Biochemist: The target is a bacterial protein containing a group II intron maturase-specific domain, and our sequence may be just one domain of it.

Target: MTGSSLADLAREINPIVRGWIGYYGRFYPSELVKSLKRINHYLMRWAMQKYKRLRRRRMRAWDGLGKAARLYPGLFAHWKLVRP

Starting minibinder, 76 residues: MSEEERRAIERGKRLMLEDPERARELLRRVAETGSKATFKRVMKRLQEFVKEHPSPEHYRILREFLEAYIEKKRRQ

Modelled complex:
Amino acid sequence: MTGSSLADLAREINPIVRGWIGYYGRFYPSELVKSLKRINHYLMRWAMQKYKRLRRRRMRAWDGLGKAARLYPGLFAHWKLVRP
Amino acid sequence: MSEEERRAIERGKRLMLEDPERARELLRRVAETGSKATFKRVMKRLQEFVKEHPSPEHYRILREFLEAYIEKKRRQ
């Protein structure tokens, strides 16, 4: 398979994001939610670039990401708080 | 921990406190050009700094560092 997968990215960033949720959720909850939503936008853009069938198809990329989050809600640590 | 590593950590802390915009620029460069190992090491230190010095600005710098890394990996 070419390139990094979303699962590979999840393994890299989840420990970082878990720390953020555990530490910053007490003091900056609105900033945390904004940041987690931005991560979802980066993930959507990731899908649009990495998969030929999703290029320039923003709505389909969002739909696919949302389905992945419903099927695998623990894939990314932040999806329990902010699902795409 | 080596003396060189300790000095680098202290320089990073001082930069974050005294010139956060320059810290942002250096962190972006680390995310864009550094190895994965370098990114992980710097991210760990930055997270520890933000725990010791919590502020909205420091949190935003930490977030931007992660976002720059994700963007670099997206391009590759």
């Amino acid at each position: 398979m070419t390139g990094s997968s979303l699962a590979d990215l999840a393994r890299e960033i989840n420990p970082i994001v878990r720390g953020w949720i555990g530490y910053y959720g007490r003091f900056y909850p609105s900033e945390l939610v904004k940041s987690l939503k931005r991560i979802n936008h980066y993930l959507m853009r990731w899908a649009m670039q990495k998969y030929k069938r999703l290029r320039r198809r923003r709505m389909r990329a969002w739909d696919g990401l949302g389905k992945a989050a419903r099927l695998y809600p623990g894939l990314f640590a932040h999806w329990k708080l902010v699902r795409p | 921990m080596s003396e060189e590593e300790r000095r680098a950590i202290e320089r990073g802390k001082r930069l974050m406190l005294e010139d956060p915009e320059r810290a942002r620029e250096l962190l972006r460069r680390v995310a864009e050009t550094g190895s994965k190992a370098t990114f992980k090491r710097v991210m760990k230190r930055l997270q520890e700094f933000v725990k010791e010095h919590p502020s909205p600005e420091h949190y935003r710098i930490l977030r931007e560092f992660l976002e720059a890394y994700i963007e670099k990996k997206r391009r590759q």

Where does the binder sit?

Structural biologist: Its third and fourth helices cover a mostly helical site, where the target's I16, W20, Y24 and Y42 lie among charged residues such as E12 and R38. Every structure and outcome here is computed, and none is measured.

Biochemist: What do L to I at position 62 and L to Y at position 66 do to the binder?

Structural biologist: L62 rests on target W20 and Y24, and L66 on target I13, I16 and W20. Predicted affinity falls sharply, and the model cannot place the binder reliably. Tyrosine may crowd that hydrophobic patch, though either mutation could contribute.

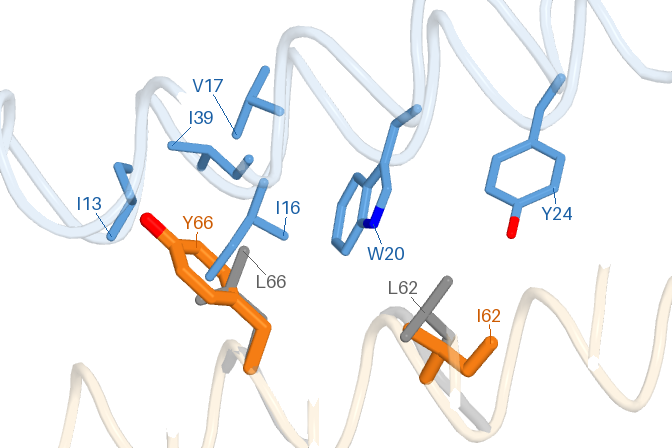
Binder I62 and Y66 (orange) and the old leucines (gray) are overlaid on the earlier pose beside target I13, I16, W20 and Y24 (blue). Throughout, dashed lines are the polar contacts of just the one model drawn; the description keeps to bonds found in a majority of the models.

Biochemist: And Y to L at position 59 with R to D at position 60?

Structural biologist: Y59 lies against target Y24, while R60 grazes target E31. This design is predicted to bind far better and becomes the parent sequence for further mutations. L59 meets target W20, Y24, L32 and S35, and D60 hydrogen-bonds to that serine. Leucine may nestle in better than a rigid ring, but the two effects are not separated.

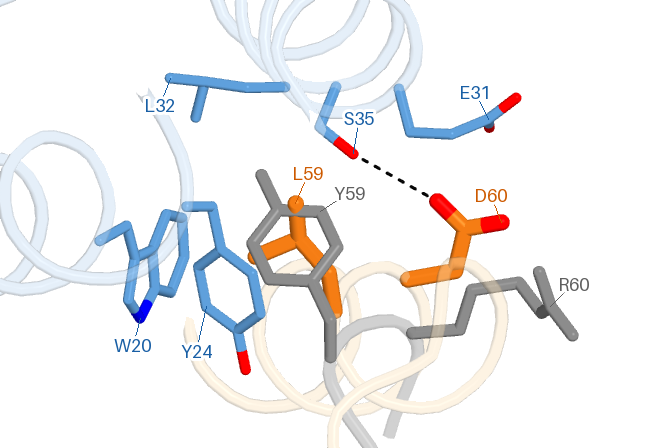
Binder mutations to L59 and D60 appear with target W20, Y24, E31, L32 and S35.

Biochemist: What about R to G at position 63?

Structural biologist: R63 touches target W20, S35, I39 and the similarly charged R38. Predicted affinity holds steady, so the parent sequence stays. Glycine only brushes target W20 and R38; perhaps relief from repulsion offsets the lost packing.

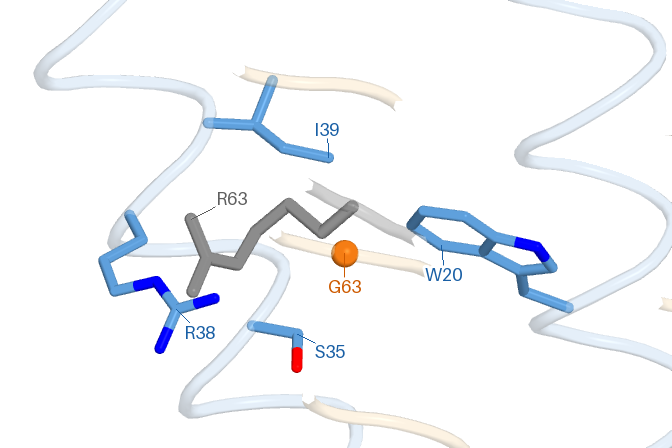
R to G at position 63 is shown with target W20, S35, R38 and I39.

Biochemist: Then P to N at position 56 with R to D at position 63?

Structural biologist: P56 sits on target Y28 and E31, and R63 is as before. The design is much less likely to bind, by the model. D63 forms a salt bridge with target R38, but N56 hardly reaches the target and binder L59 loses much of its packing. Losing proline may unsettle the helix start, though aspartate could also be responsible.

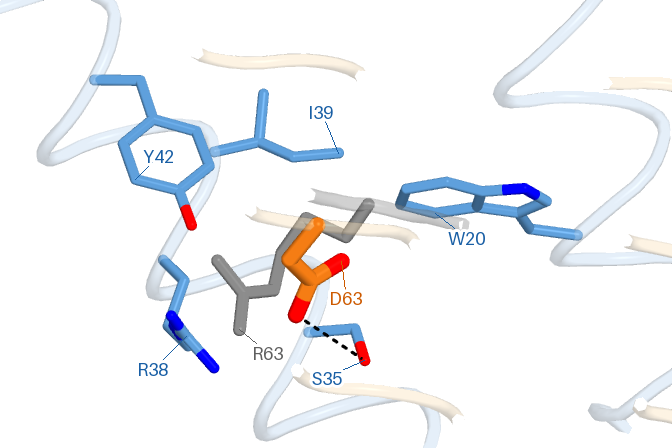
R to D at position 63 appears with target W20, R38 and Y42.

Biochemist: How about K to F at position 36 with R to V at position 63?

Structural biologist: K36 forms a salt bridge with target E12, and R63 lies by target W20 and R38. Predicted affinity is about unchanged, and neither mutation is kept. F36 leans on target E12 and V63 on target W20 and S35, suggesting both charges are dispensable.

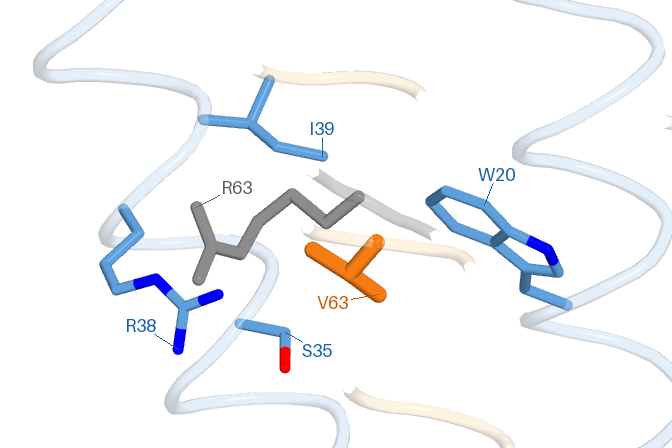
R to V at position 63 is drawn with target W20, S35 and R38.

Biochemist: What follows from F to W at position 39 with L to I at position 66?

Structural biologist: F39 touches target I16, and L66 target I13 and W20. Predicted affinity falls. Both replacements make hydrophobic contacts, but binder P54 loses target Y28. A larger ring or isoleucine's branching near the backbone may alter how the helices sit.

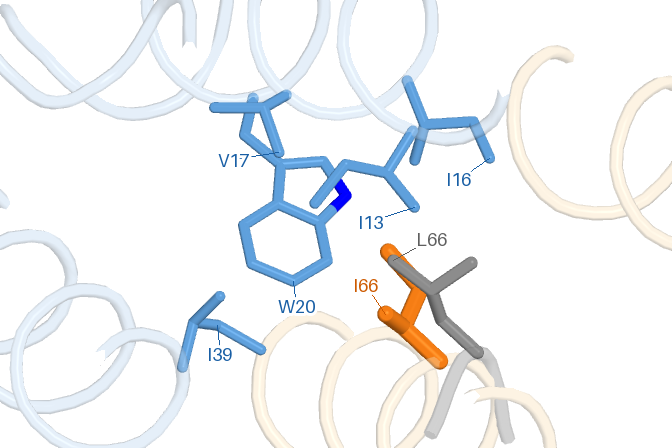
L to I at position 66 appears with target I13, I16, W20 and I39.

Biochemist: And F to V at position 39 with R to Q at position 63?

Structural biologist: F39 covers target I16, and R63 reaches target W20, S35, R38 and I39. Predicted binding stays level, leaving the parent sequence in place. V39 makes no lasting contact, while Q63 hydrogen-bonds to target S35, so a gain may balance a loss.

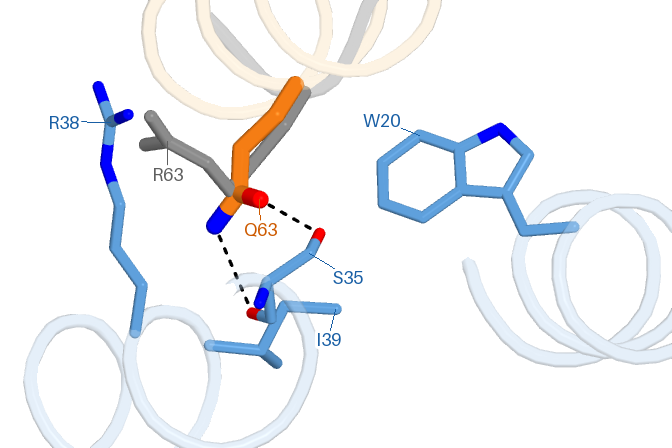
R to Q at position 63 is shown with target W20, S35 and R38.

Biochemist: What of L to P at position 66 with R to V at position 74?

Structural biologist: L66 meets target I13 and W20; R74 touches target W46 and hydrogen-bonds to Q49. The design is predicted to bind worse. The pose shifts, putting V74 on target Y42, L43 and W46 while the binder's third helix loses contacts. P66 still touches target W20, but proline probably distorts the fourth helix.

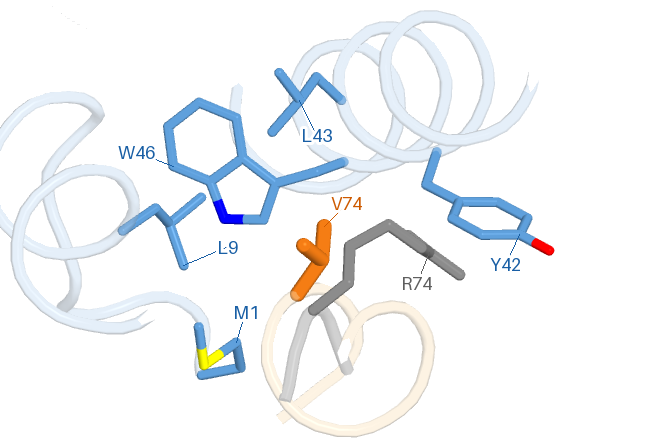
R to V at position 74 appears with target Y42, L43 and W46, the old binder overlaid on the new pose.

Biochemist: How do K to A at position 36 and L to I at position 62 fare?

Structural biologist: K36 pairs with target E12, and L62 touches target W20. Predicted affinity barely moves, and neither is kept. A36 loses the salt bridge, while I62 retains the tryptophan contact. That tolerance points to tyrosine at position 66 as the likelier problem earlier.

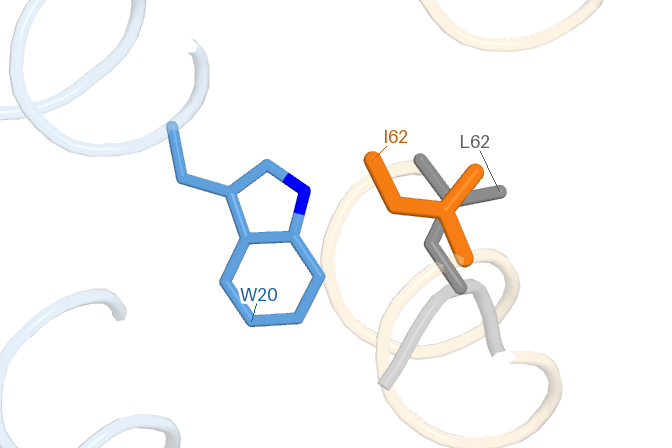
L to I at position 62 is drawn beside target W20.

Biochemist: What about E to D at position 67?

Structural biologist: E67 rests against target Y42. Predicted affinity falls. The shorter D67 keeps that contact, so local packing does not explain the drop, though binder P54 loses target Y28 elsewhere.

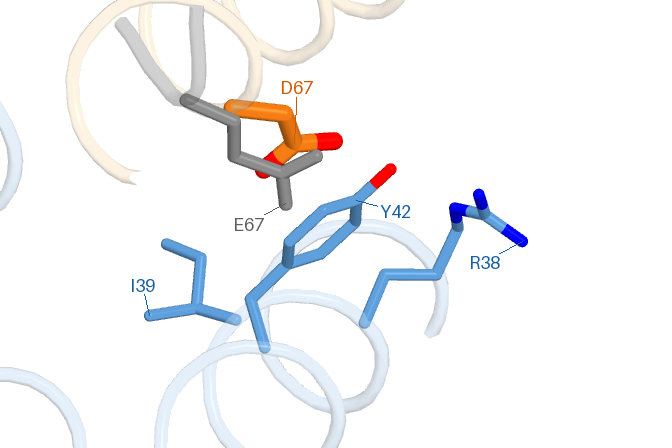
E to D at position 67 appears with target R38, I39 and Y42.

Biochemist: And V to Y at position 50 with L to Q at position 66?

Structural biologist: V50 touches target Y24, and L66 target I13 and W20. By the model, this design is far less likely to bind, and no dependable pose emerges. Burying polar glutamine against hydrophobic residues is probably costly, although tyrosine's bulk may contribute.

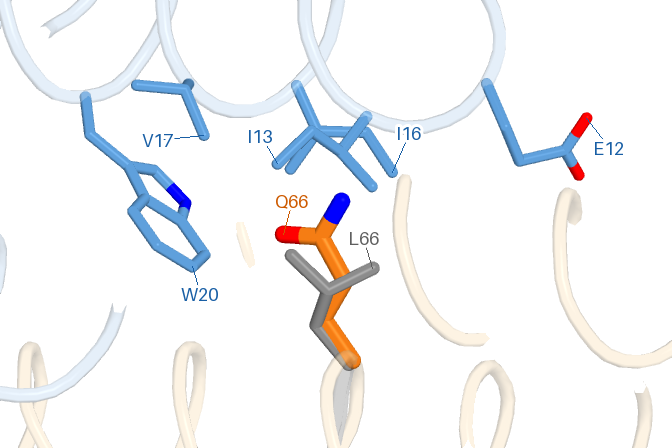
L to Q at position 66 is overlaid on the earlier pose with target I13, I16 and W20.

Biochemist: What do K to S at position 51 and R to I at position 74 do?

Structural biologist: K51 lies on target Y23, and R74 on target W46 and Q49. Predicted affinity rises, making this the parent sequence. S51 keeps its tyrosine contact, and I74 sits against target R45, W46 and Q49. Isoleucine may offer packing without a positive charge near that arginine, but serine could share the credit.

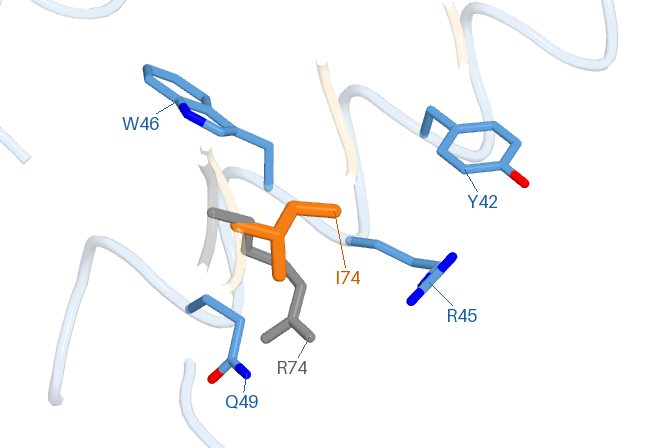
R to I at position 74 appears with target R45, W46 and Q49, the old binder overlaid on the new pose.

Biochemist: Then L to I at position 66 with I to V at position 74?

Structural biologist: L66 now touches target W20 and I39, and I74 target R45, W46 and Q49. Predicted affinity falls steeply. I66 meets target I16 and W20, while V74 keeps only target W46. Valine may be too short, although every design replacing L66 has also fared worse.

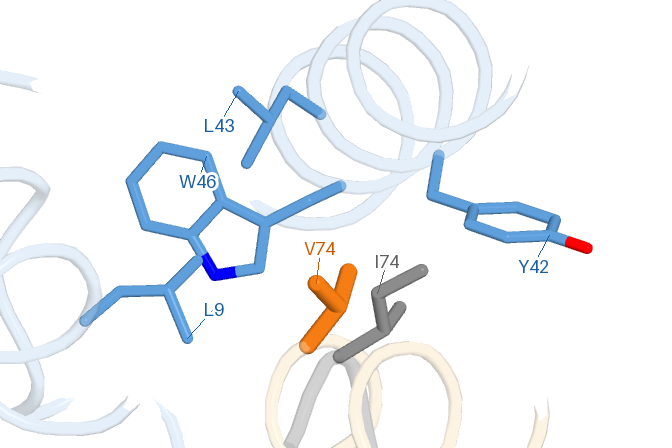
I to V at position 74 is shown with target Y42, L43 and W46, the old binder overlaid on the new pose.

Biochemist: How about L to Y at position 59 with E to D at position 67?

Structural biologist: L59 contacts target W20, Y24, E31 and S35; E67 touches target Y42 and now forms a salt bridge with R38. The design is predicted to bind worse. In a shifted pose, Y59 lies on target Y24 and Y28, while D67 keeps both partners. Aspartate alone was unfavorable before, so tyrosine's share is uncertain.

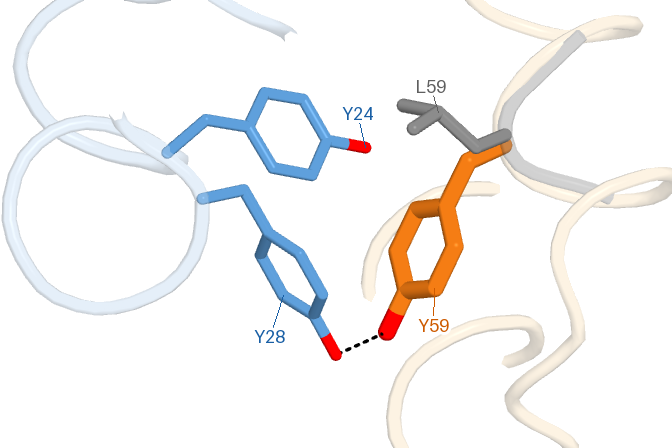
L to Y at position 59 appears with target Y24 and Y28, the old binder overlaid on the new pose.

Biochemist: And F to I at position 39 with E to K at position 67?

Structural biologist: F39 meets target I16, and E67 target R38 and Y42. Predicted affinity falls. Binder I39 has no stable contact, and K67 keeps only the tyrosine. Reversing the charge removes the salt bridge, a plausible cost alongside the lost ring.

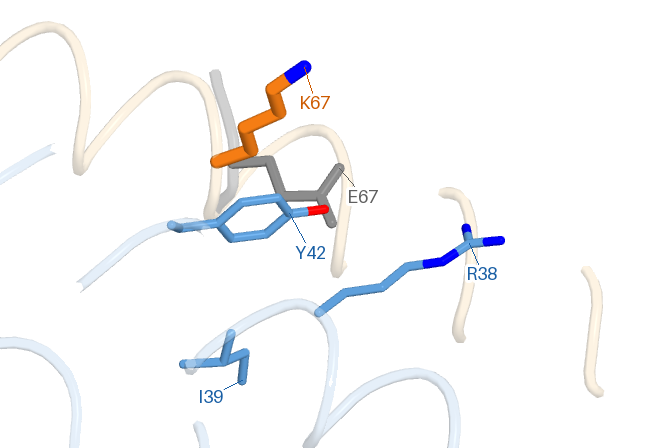
E to K at position 67 is drawn with target R38, I39 and Y42.

Biochemist: What about M to Q at position 43?

Structural biologist: M43 rests on target I16. Predicted affinity rises, and the mutation is kept. Q43 retains that contact, and binder Q47 gains one with target Y23. Glutamine may help position this neighbor, but the contacts offer little explanation.

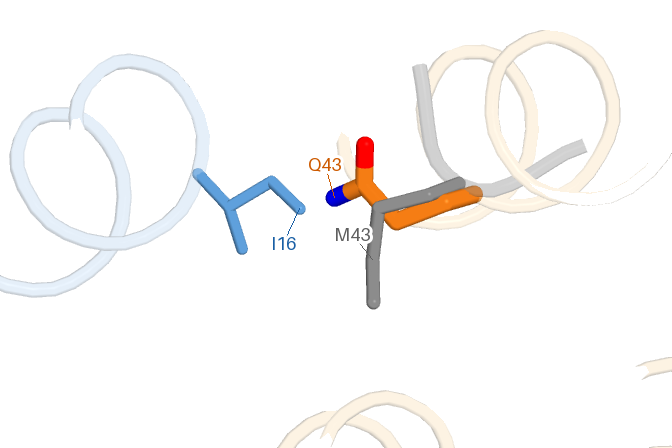
M to Q at position 43 appears beside target I16.

Biochemist: Which design is best overall?

Structural biologist: That one, carrying Q43, S51, L59, D60 and I74. It is predicted to bind far better than the start: MSEEERRAIERGKRLMLEDPERARELLRRVAETGSKATFKRVQKRLQEFVSEHPSPEHLDILREFLEAYIEKKIRQ

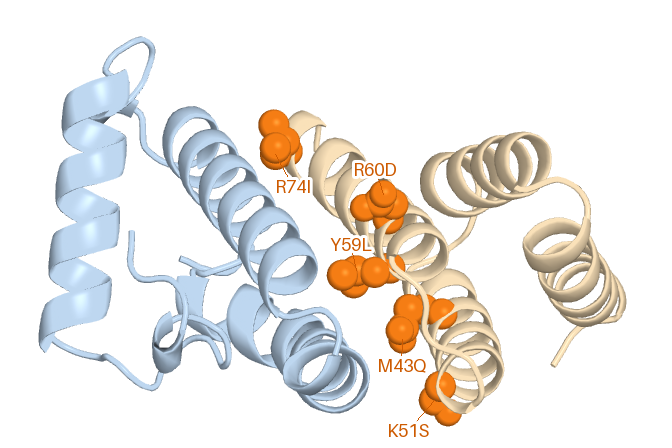
The final complex shows the target in pale blue and the binder in pale orange, with mutated side chains as orange spheres.

Biochemist: So what does this target want from a binder?

Structural biologist: The predictions favor an aliphatic face on the fourth helix: leucines at positions 59 and 66 around target W20, and isoleucine at 74 against target W46, although none was changed alone. Single mutations support glutamine at 43, beside target I16, and glutamate over aspartate at 67, beside target R38 and Y42. Binder position 36 tolerates alanine or phenylalanine, 62 isoleucine, and 63 glycine, valine or glutamine. The predictions disfavor designs that replace L66, shorten E67 or reverse its charge, or combine asparagine at 56 with aspartate at 63.